Nanobody mutations against a cyanobacterial YcfA family protein

The surface this nanobody covers is made of two loop stretches and parts of two helices on a YcfA family protein from Cyanobacteriota. All structures and binding outcomes here are computed, not measured.

Target sequence: MPRKIREFKAEIAREGFVYLPKRGKGSHERWQHPLIKKTLTISGKDGDDVPFYLEKQLTKLLIELQQLRENQE

Starting nanobody: QVQLVESGGGLVQAGGSLRLSCAASGLTSRIRISGWFRQAPGKEREFVAAISRGGLTNYADSVKGRFTISRDNSKNTQYLQMNSLKPEDTAVYYCAAFVAYSGSGKPPQWYWGQGTQVTVSS

Computed backbone of the complex, before any changes:
Amino acid sequence: MPRKIREFKAEIAREGFVYLPKRGKGSHERWQHPLIKKTLTISGKDGDDVPFYLEKQLTKLLIELQQLRENQE
Amino acid sequence: QVQLVESGGGLVQAGGSLRLSCAASGLTSRIRISGWFRQAPGKEREFVAAISRGGLTNYADSVKGRFTISRDNSKNTQYLQMNSLKPEDTAVYYCAAFVAYSGSGKPPQWYWGQGTQVTVSS
């Protein structure tokens, strides 16, 4: 079963992505990871299913983040 | 808990330089990423620079070559050296730190300073 947007956002927050609040209202949220110059654009409500393309994007970013973690210390 | 306090902002002529400081207190040994963001009036907050615990740096394209992030672990202080300033760099600059807790059950999270104003006049 696809996970919910709420759960996806919780994971990327734990990975160090920063939510960048916009002026005004909107359904799209931009999340940016400071170490890898990548952004995720999340649309939809917290109770909606995560679209497959967004899960694929996160998978690629987690690989990059794992490489950075190996270089820390 | 980590507390962050920025200093060093001010008014400067285009082409000039400023050095921002950010002093951290609290659980500073748990900081994994140190960074700077900025927000100009009417715009969303944007990434400026970051440095990992291991020294890996990253910069927004708009500041690369002009700004340098650094850290002094003995003082729990991070710095942003800003050279060749342009009016477009005018913004409130925010210090940020990503903290990973161990054994506490708390999720990793970002902490933010209150911001320091940088104004670049032409």
């Amino acid at each position: 079963m696809p996970r919910k947007i709420r759960e996806f956002k919780a994971e990327i927050a734990r990975e160090g992505f920063v939510y960048l609040p916009k002026r005004g209202k909107g359904s799209h949220e931009r999340w940016q990871h400071p170490l890898i110059k990548k952004t995720l654009t999340i649309s939809g409500k917290d109770g909606d299913d995560v679209p497959f393309y967004l899960e694929k994007q996160l998978t690629k970013l987690l690989i990059e983040l794992q490489q950075l973690r190996e270089n820390q210390e | 808990q980590v507390q962050l306090v920025e200093s060093g902002g001010g008014l400067v002529q285009a082409g000039g330089s400023l050095r921002l400081s950010c002093a951290a207190s609290g659980l500073t040994s748990r900081i994994r990423i140190s960074g700077w963001f900025r927000q100009a009036p009417g715009k969303e907050r944007e990434f400026v620079a970051a440095i990992s615990r291991g020294g890996l740096t990253n910069y927004a394209d708009s500041v690369k070559g002009r700004f340098t992030i650094s850290r002094d672990n003995s003082k729990n202080t991070q710095y942003l050296q800003m050279n060749s300033l342009k009016p477009e760099d005018t913004a409130v600059y925010y210090c940020a730190a990503f903290v990973a807790y161990s054994g506490s059950g708390k999720p990793p999270q970002w902490y933010w300073g209150q911001g320091t104003q940088v104004t670049v006049s032409s």

Numbering runs sequentially along each chain, not by an antibody scheme. At the start, the binder's CDR1 and CDR2 meet the target loop around P34 and L35, with CDR2 also reaching the helix at L68. CDR3 lies over target R14 to V18, and framework residues touch both loops. Each variant is built on the best design so far, called the parent, and its mutations are kept only if it becomes the new parent.

1. Against the parent, the G54P+L56I+W110F variant loses heavily on predicted affinity. No reliable bound arrangement emerges. In the parent, CDR3 residue W110 rests on target G16, V18 and P34 and hydrogen-bonds to the G16 backbone, a bond phenylalanine cannot make. Proline also restricts the CDR2 backbone beside target Q72, and isoleucine reshapes the side chain facing target L68, so any of the three could be responsible.

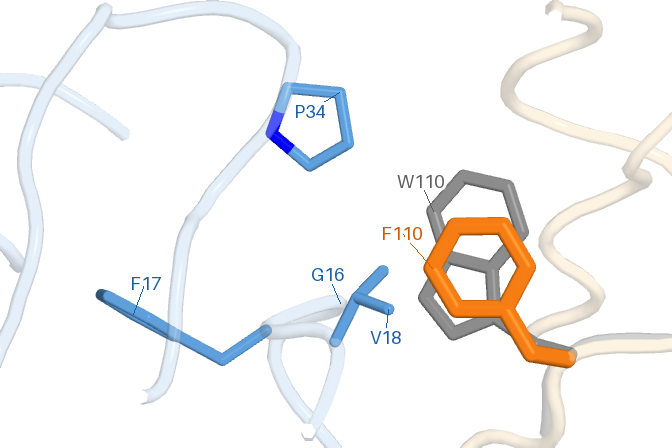
W110F on the parent's pose near target G16, V18 and P34, with the old side chain gray, the new one orange and target residues blue. In every panel, a dashed line is a polar contact in that particular model; a bond that most other predictions lack is treated as absent in the text.

2. Relative to the parent, R32Q+S52N strengthens the predicted association with the target. In CDR2, N52 sits against target L35 just as serine did, and CDR1 position 32 has no lasting contact before or after. The contacts leave the gain unexplained. This variant becomes the parent.

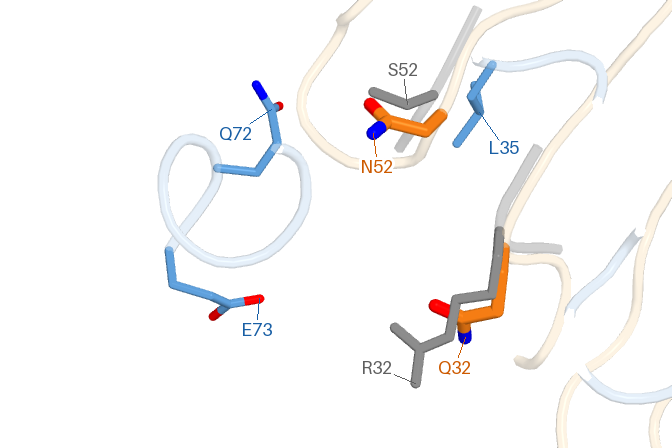
S52N and R32Q, with target L35, Q72 and E73.

3. With I33N+G54Y+G55V, predicted target binding is greatly diminished. The complex cannot be modelled with confidence. Asparagine puts a polar group where CDR1 residue I33 had a hydrophobic contact with target L35. The two CDR2 glycines only graze target Q72, but bulky replacements may distort their turn.

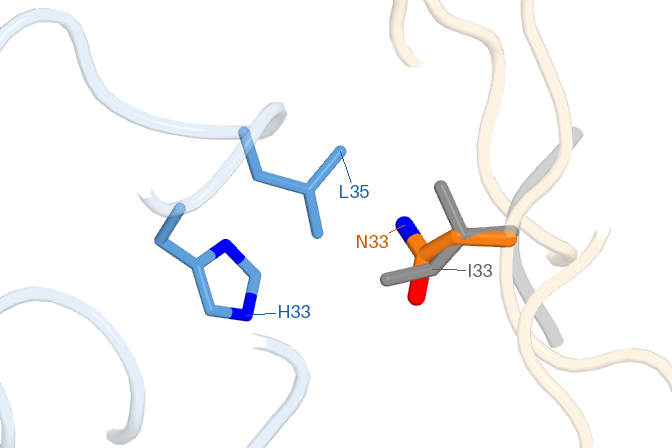
I33N on the parent's pose, beside target H33 and L35.

4. Here N58E+W110E sharply lowers predicted binding. The model finds no dependable placement. In the parent, CDR2 residue N58 touches target L35, and both it and binder W110 hydrogen-bond to the target backbone, at P34 and G16 respectively. Glutamate cannot donate such bonds, and its charge probably suits the nonpolar V18 and P34 patch poorly.

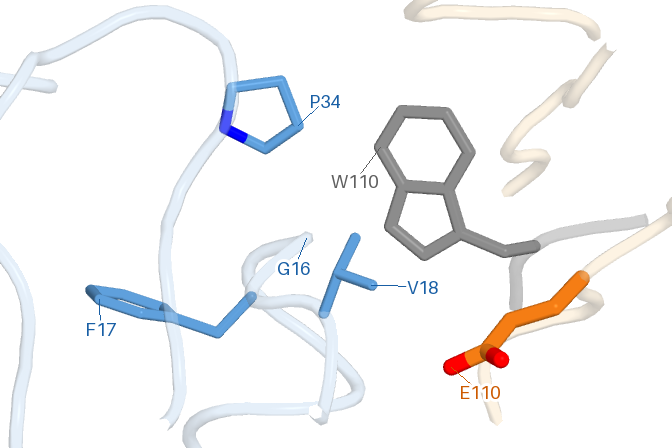
W110E on the parent's pose, with target G16, F17, V18 and P34.

5. The I33L+L56S+P108W variant falls far behind the parent on predicted affinity. Its position on the target is uncertain. Serine gives up the hydrophobic bulk that binder L56 set against target L68, and leucine changes the shape facing target L35. In CDR3, tryptophan may be too large for the spot where P108 lay on target R14.

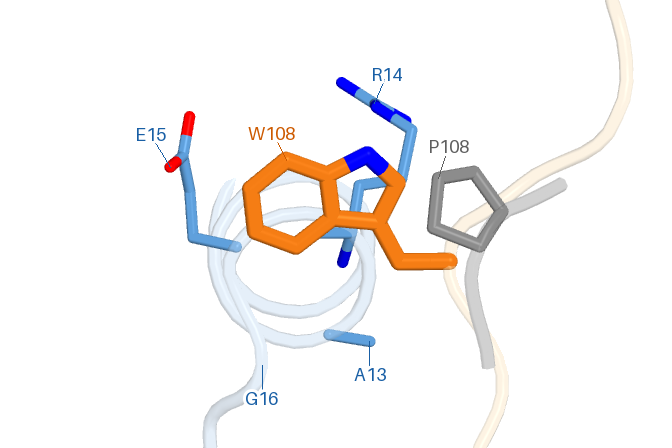
P108W on the parent's pose, next to target A13 through G16.

6. Compared with the parent, N52Y+Y59N weakens the predicted association. Binder Y52 keeps the contact with target L35 and reaches R69 and Q72, while the backbone of binder L56 gains a hydrogen bond to Q72. Position 59 only brushes target K37 either way. However, binder W110 loses its packing against target G16, so the added CDR2 contacts may come at the expense of the CDR3 fit.

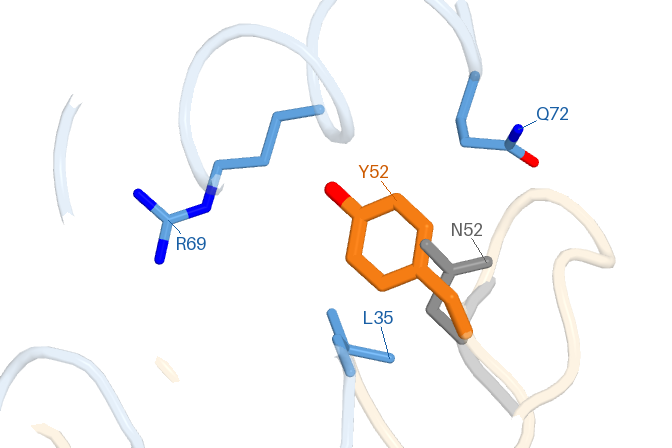
N52Y, with target L35, R69 and Q72.

7. For mutant L56A+F98S, modelled target binding is much reduced. No convincing complex forms. Both mutations shrink a hydrophobic side chain: binder L56 touched target L68, and F98 in CDR3 covered target R14, E15 and G16. The loss plausibly reflects missing packing at one or both ends of the interface.

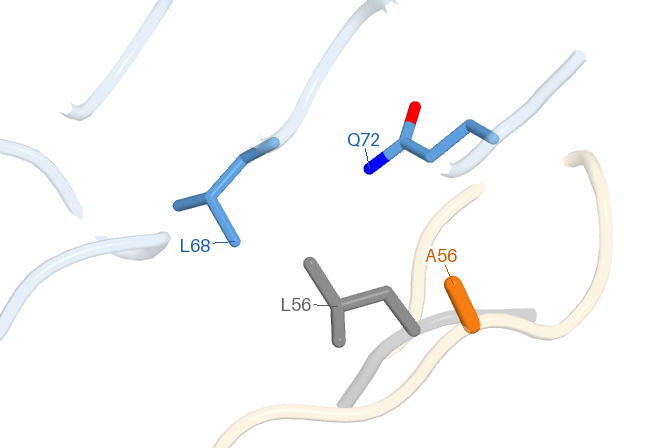
L56A, with target L68 and Q72.

8. Here G54S+L56I lowers expected binding steeply. The binder has no well-defined placement, although both changes look mild. Isoleucine branches closer to the backbone than leucine and may fit target L68 less well, while serine may strain the CDR2 turn near target Q72. Variant 1 altered both positions too, so their effects remain entangled.

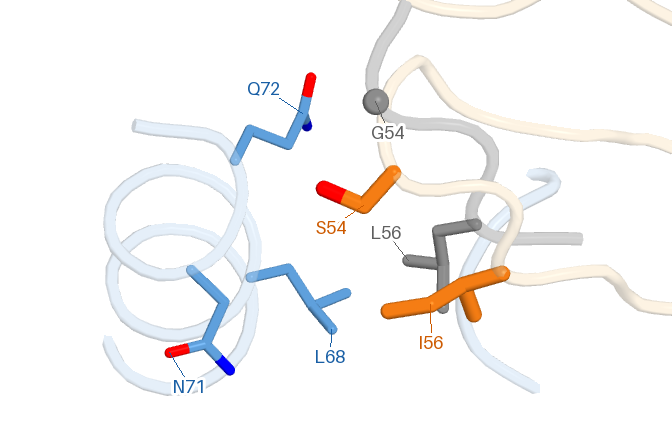
L56I and G54S, with target L68, N71 and Q72.

9. Against the parent, the L56Y+N58R variant wins on predicted affinity. Binder Y56 spans target L35 and L68, where leucine reached only L68. Binder R58 keeps the hydrogen bond to the target P34 backbone and lies along P34, L35 and I36, where asparagine packed against L35 alone. In the framework, F47 loses touch with target Q32, and K64 no longer sits near the like-charged target K37. Broader coverage of the nonpolar loop is a likely reason for the gain, though neither mutation is tested alone. This variant is the new parent.

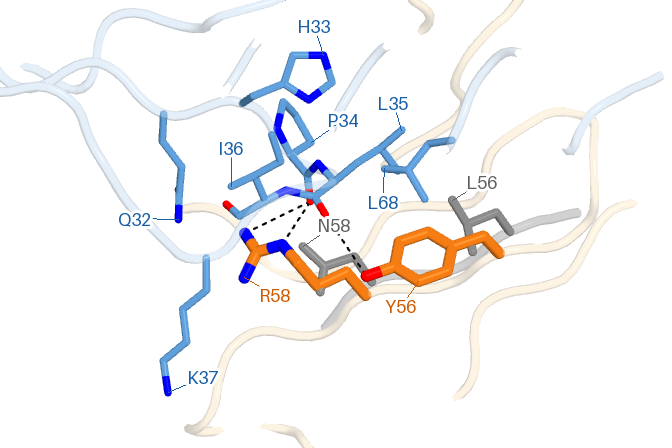
N58R and L56Y, with the target loop from Q32 to K37 and target L68.

10. Relative to the parent, Y56S+R58Q greatly weakens the predicted association. The model cannot settle on a binding mode. Serine is too short to bridge target L35 and L68. Glutamine can still donate a hydrogen bond, but has less chain than arginine to lay along target P34 to I36.

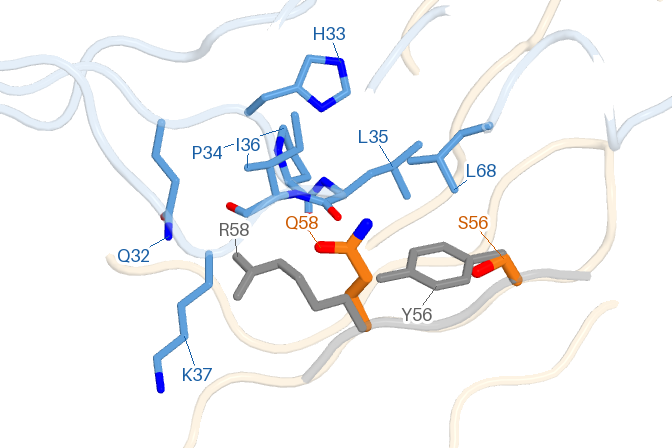
R58Q and Y56S on the parent's pose, with target P34, L35, I36 and L68.

11. With I33V+F98L+P107A, computed target binding is strongly diminished. No trustworthy complex results. Each mutation trims a binder side chain that touched the target: I33 at L35, F98 at E15 and G16, and P107 at R14. Staying hydrophobic is apparently not enough, and losing the proline may also loosen CDR3.

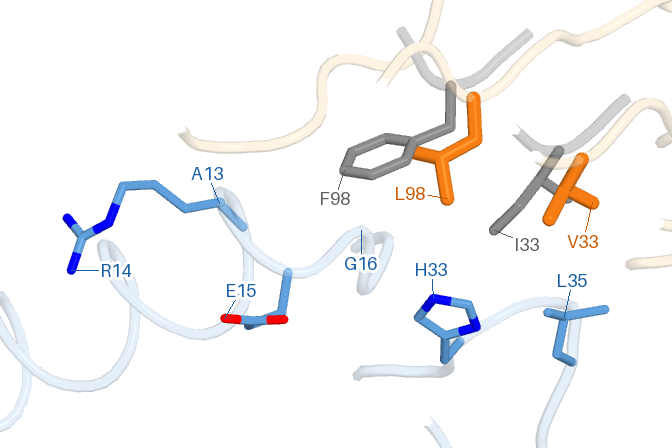
F98L and I33V, with target R14, E15, G16 and L35.

12. Here N52Y+R58Y lowers predicted binding by a wide margin. The binder's placement is unresolved. Binder N52 and R58 both touched target L35, and two added rings near Y56 may crowd that area. A rigid tyrosine is also unlikely to follow arginine's path to the target P34 backbone.

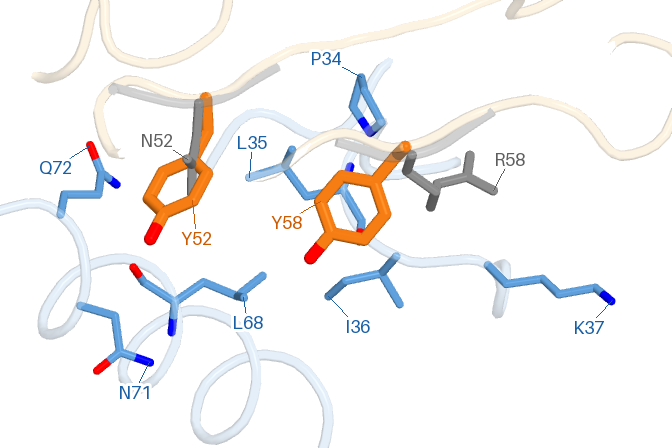
R58Y and N52Y on the parent's pose, with target P34, L35, I36 and Q72.

13. The R30H+G55Q+G105S variant beats the parent on predicted affinity. These positions lie in CDR1, CDR2 and CDR3 respectively, and none holds a persistent target contact before or after. An effect on loop shape is possible, but the contacts offer no explanation. All three mutations carry forward in the new parent.

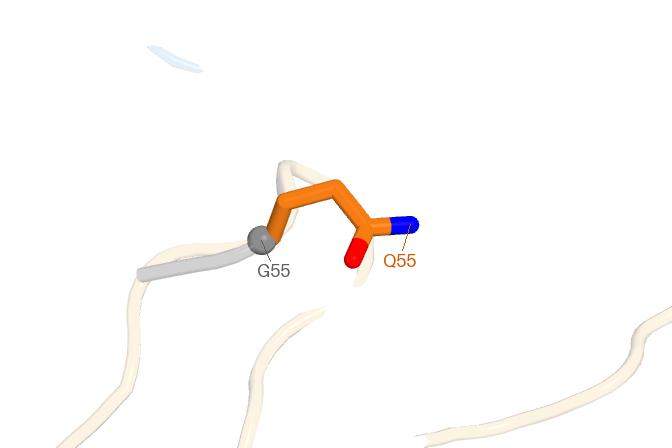
G55Q, with no target residue close enough to be drawn.

14. Compared with the parent, G54V+Y56S makes the predicted association far weaker. Binder S56 loses tyrosine's contacts with target L35 and L68, and N52 also leaves L35. V54 leans on target Q72, but the backbone hydrogen bonds from binder positions 53 and 54 to Q72 disappear. Framework R45 gains packing and a backbone hydrogen bond with target P21, which apparently does not make up for the loosened CDR2.

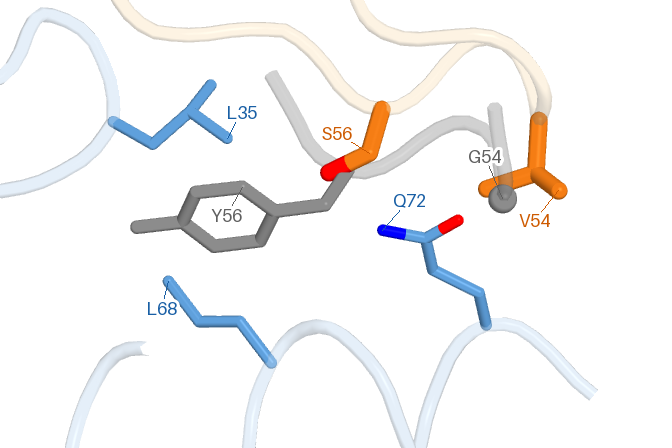
G54V and Y56S, with target L35, L68 and Q72.

15. For mutant Y56E+F98Y, predicted target binding is severely diminished. No credible bound structure appears. Glutamate places a charge where binder Y56 lay between two target leucines, L35 and L68, which seems the likelier cause. The hydroxyl added at binder position 98, near target E15 and G16, could also contribute.

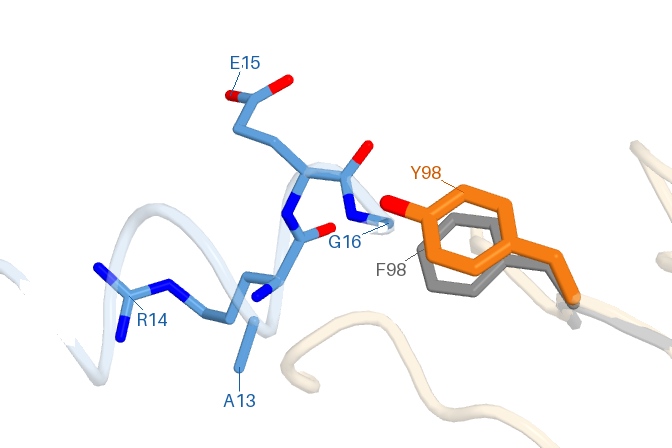
F98Y on the parent's pose, beside target A13 through G16.

16. Here R53Y+R58Q lowers modelled binding drastically. The binder adopts a different pose. In the parent, the backbone of binder R53 hydrogen-bonds to target Q72, and R58 holds the target loop at P34 to I36. Now Y53 packs against and hydrogen-bonds to target E55, while Q58 touches target K60, suggesting that the original site is no longer well held.

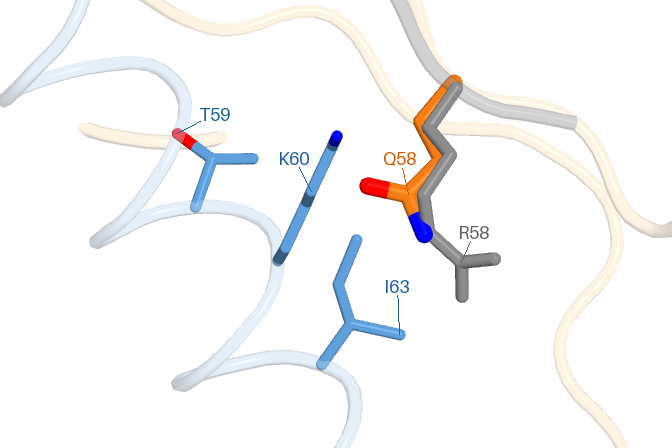
R58Q, with the parent laid onto the variant's pose near target T59, K60 and I63.

The best design overall is variant 13, which differs from the start by R30H+R32Q+S52N+G55Q+L56Y+N58R+G105S. Its modelled interface is confident, and it is predicted to bind far better than the starting nanobody.

Final sequence: QVQLVESGGGLVQAGGSLRLSCAASGLTSHIQISGWFRQAPGKEREFVAAINRGQYTRYADSVKGRFTISRDNSKNTQYLQMNSLKPEDTAVYYCAAFVAYSGSSKPPQWYWGQGTQVTVSS

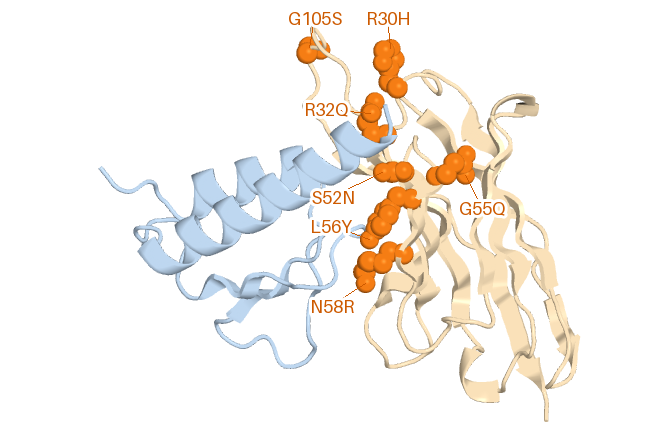
The final complex, with the target pale blue, the binder pale orange and side chains that differ from the start as orange spheres.

The predictions favor a binder that encloses the target's P34 and L35 loop, although every variant combines mutations, so preferences at single positions are inferences. Binder position 56 appears to want a large ring spanning target L35 and L68, and position 58 a long hydrogen-bond donor such as arginine that reaches the P34 backbone. Hydrophobic I33 and compact N52 flank target L35. N52 also hydrogen-bonds to target Q72, as do the backbones of binder R53 and G54.

On the other side, the favored design keeps binder W110 for its broad ring and its bond to the target G16 backbone, F98 over target E15 and G16, and P107 and P108 against target R14. Aromatic framework residues F37, F47 and W112 cover target V18 and P34, and binder D61 forms a salt bridge with target K37.

The predictions argue against small, acidic or beta-branched residues at binder position 56, acidic ones at 58 or 110, tyrosine at 52, replacing G54, and trimming I33 or F98. New contacts at the edge of the site are not expected to help when they displace these central ones.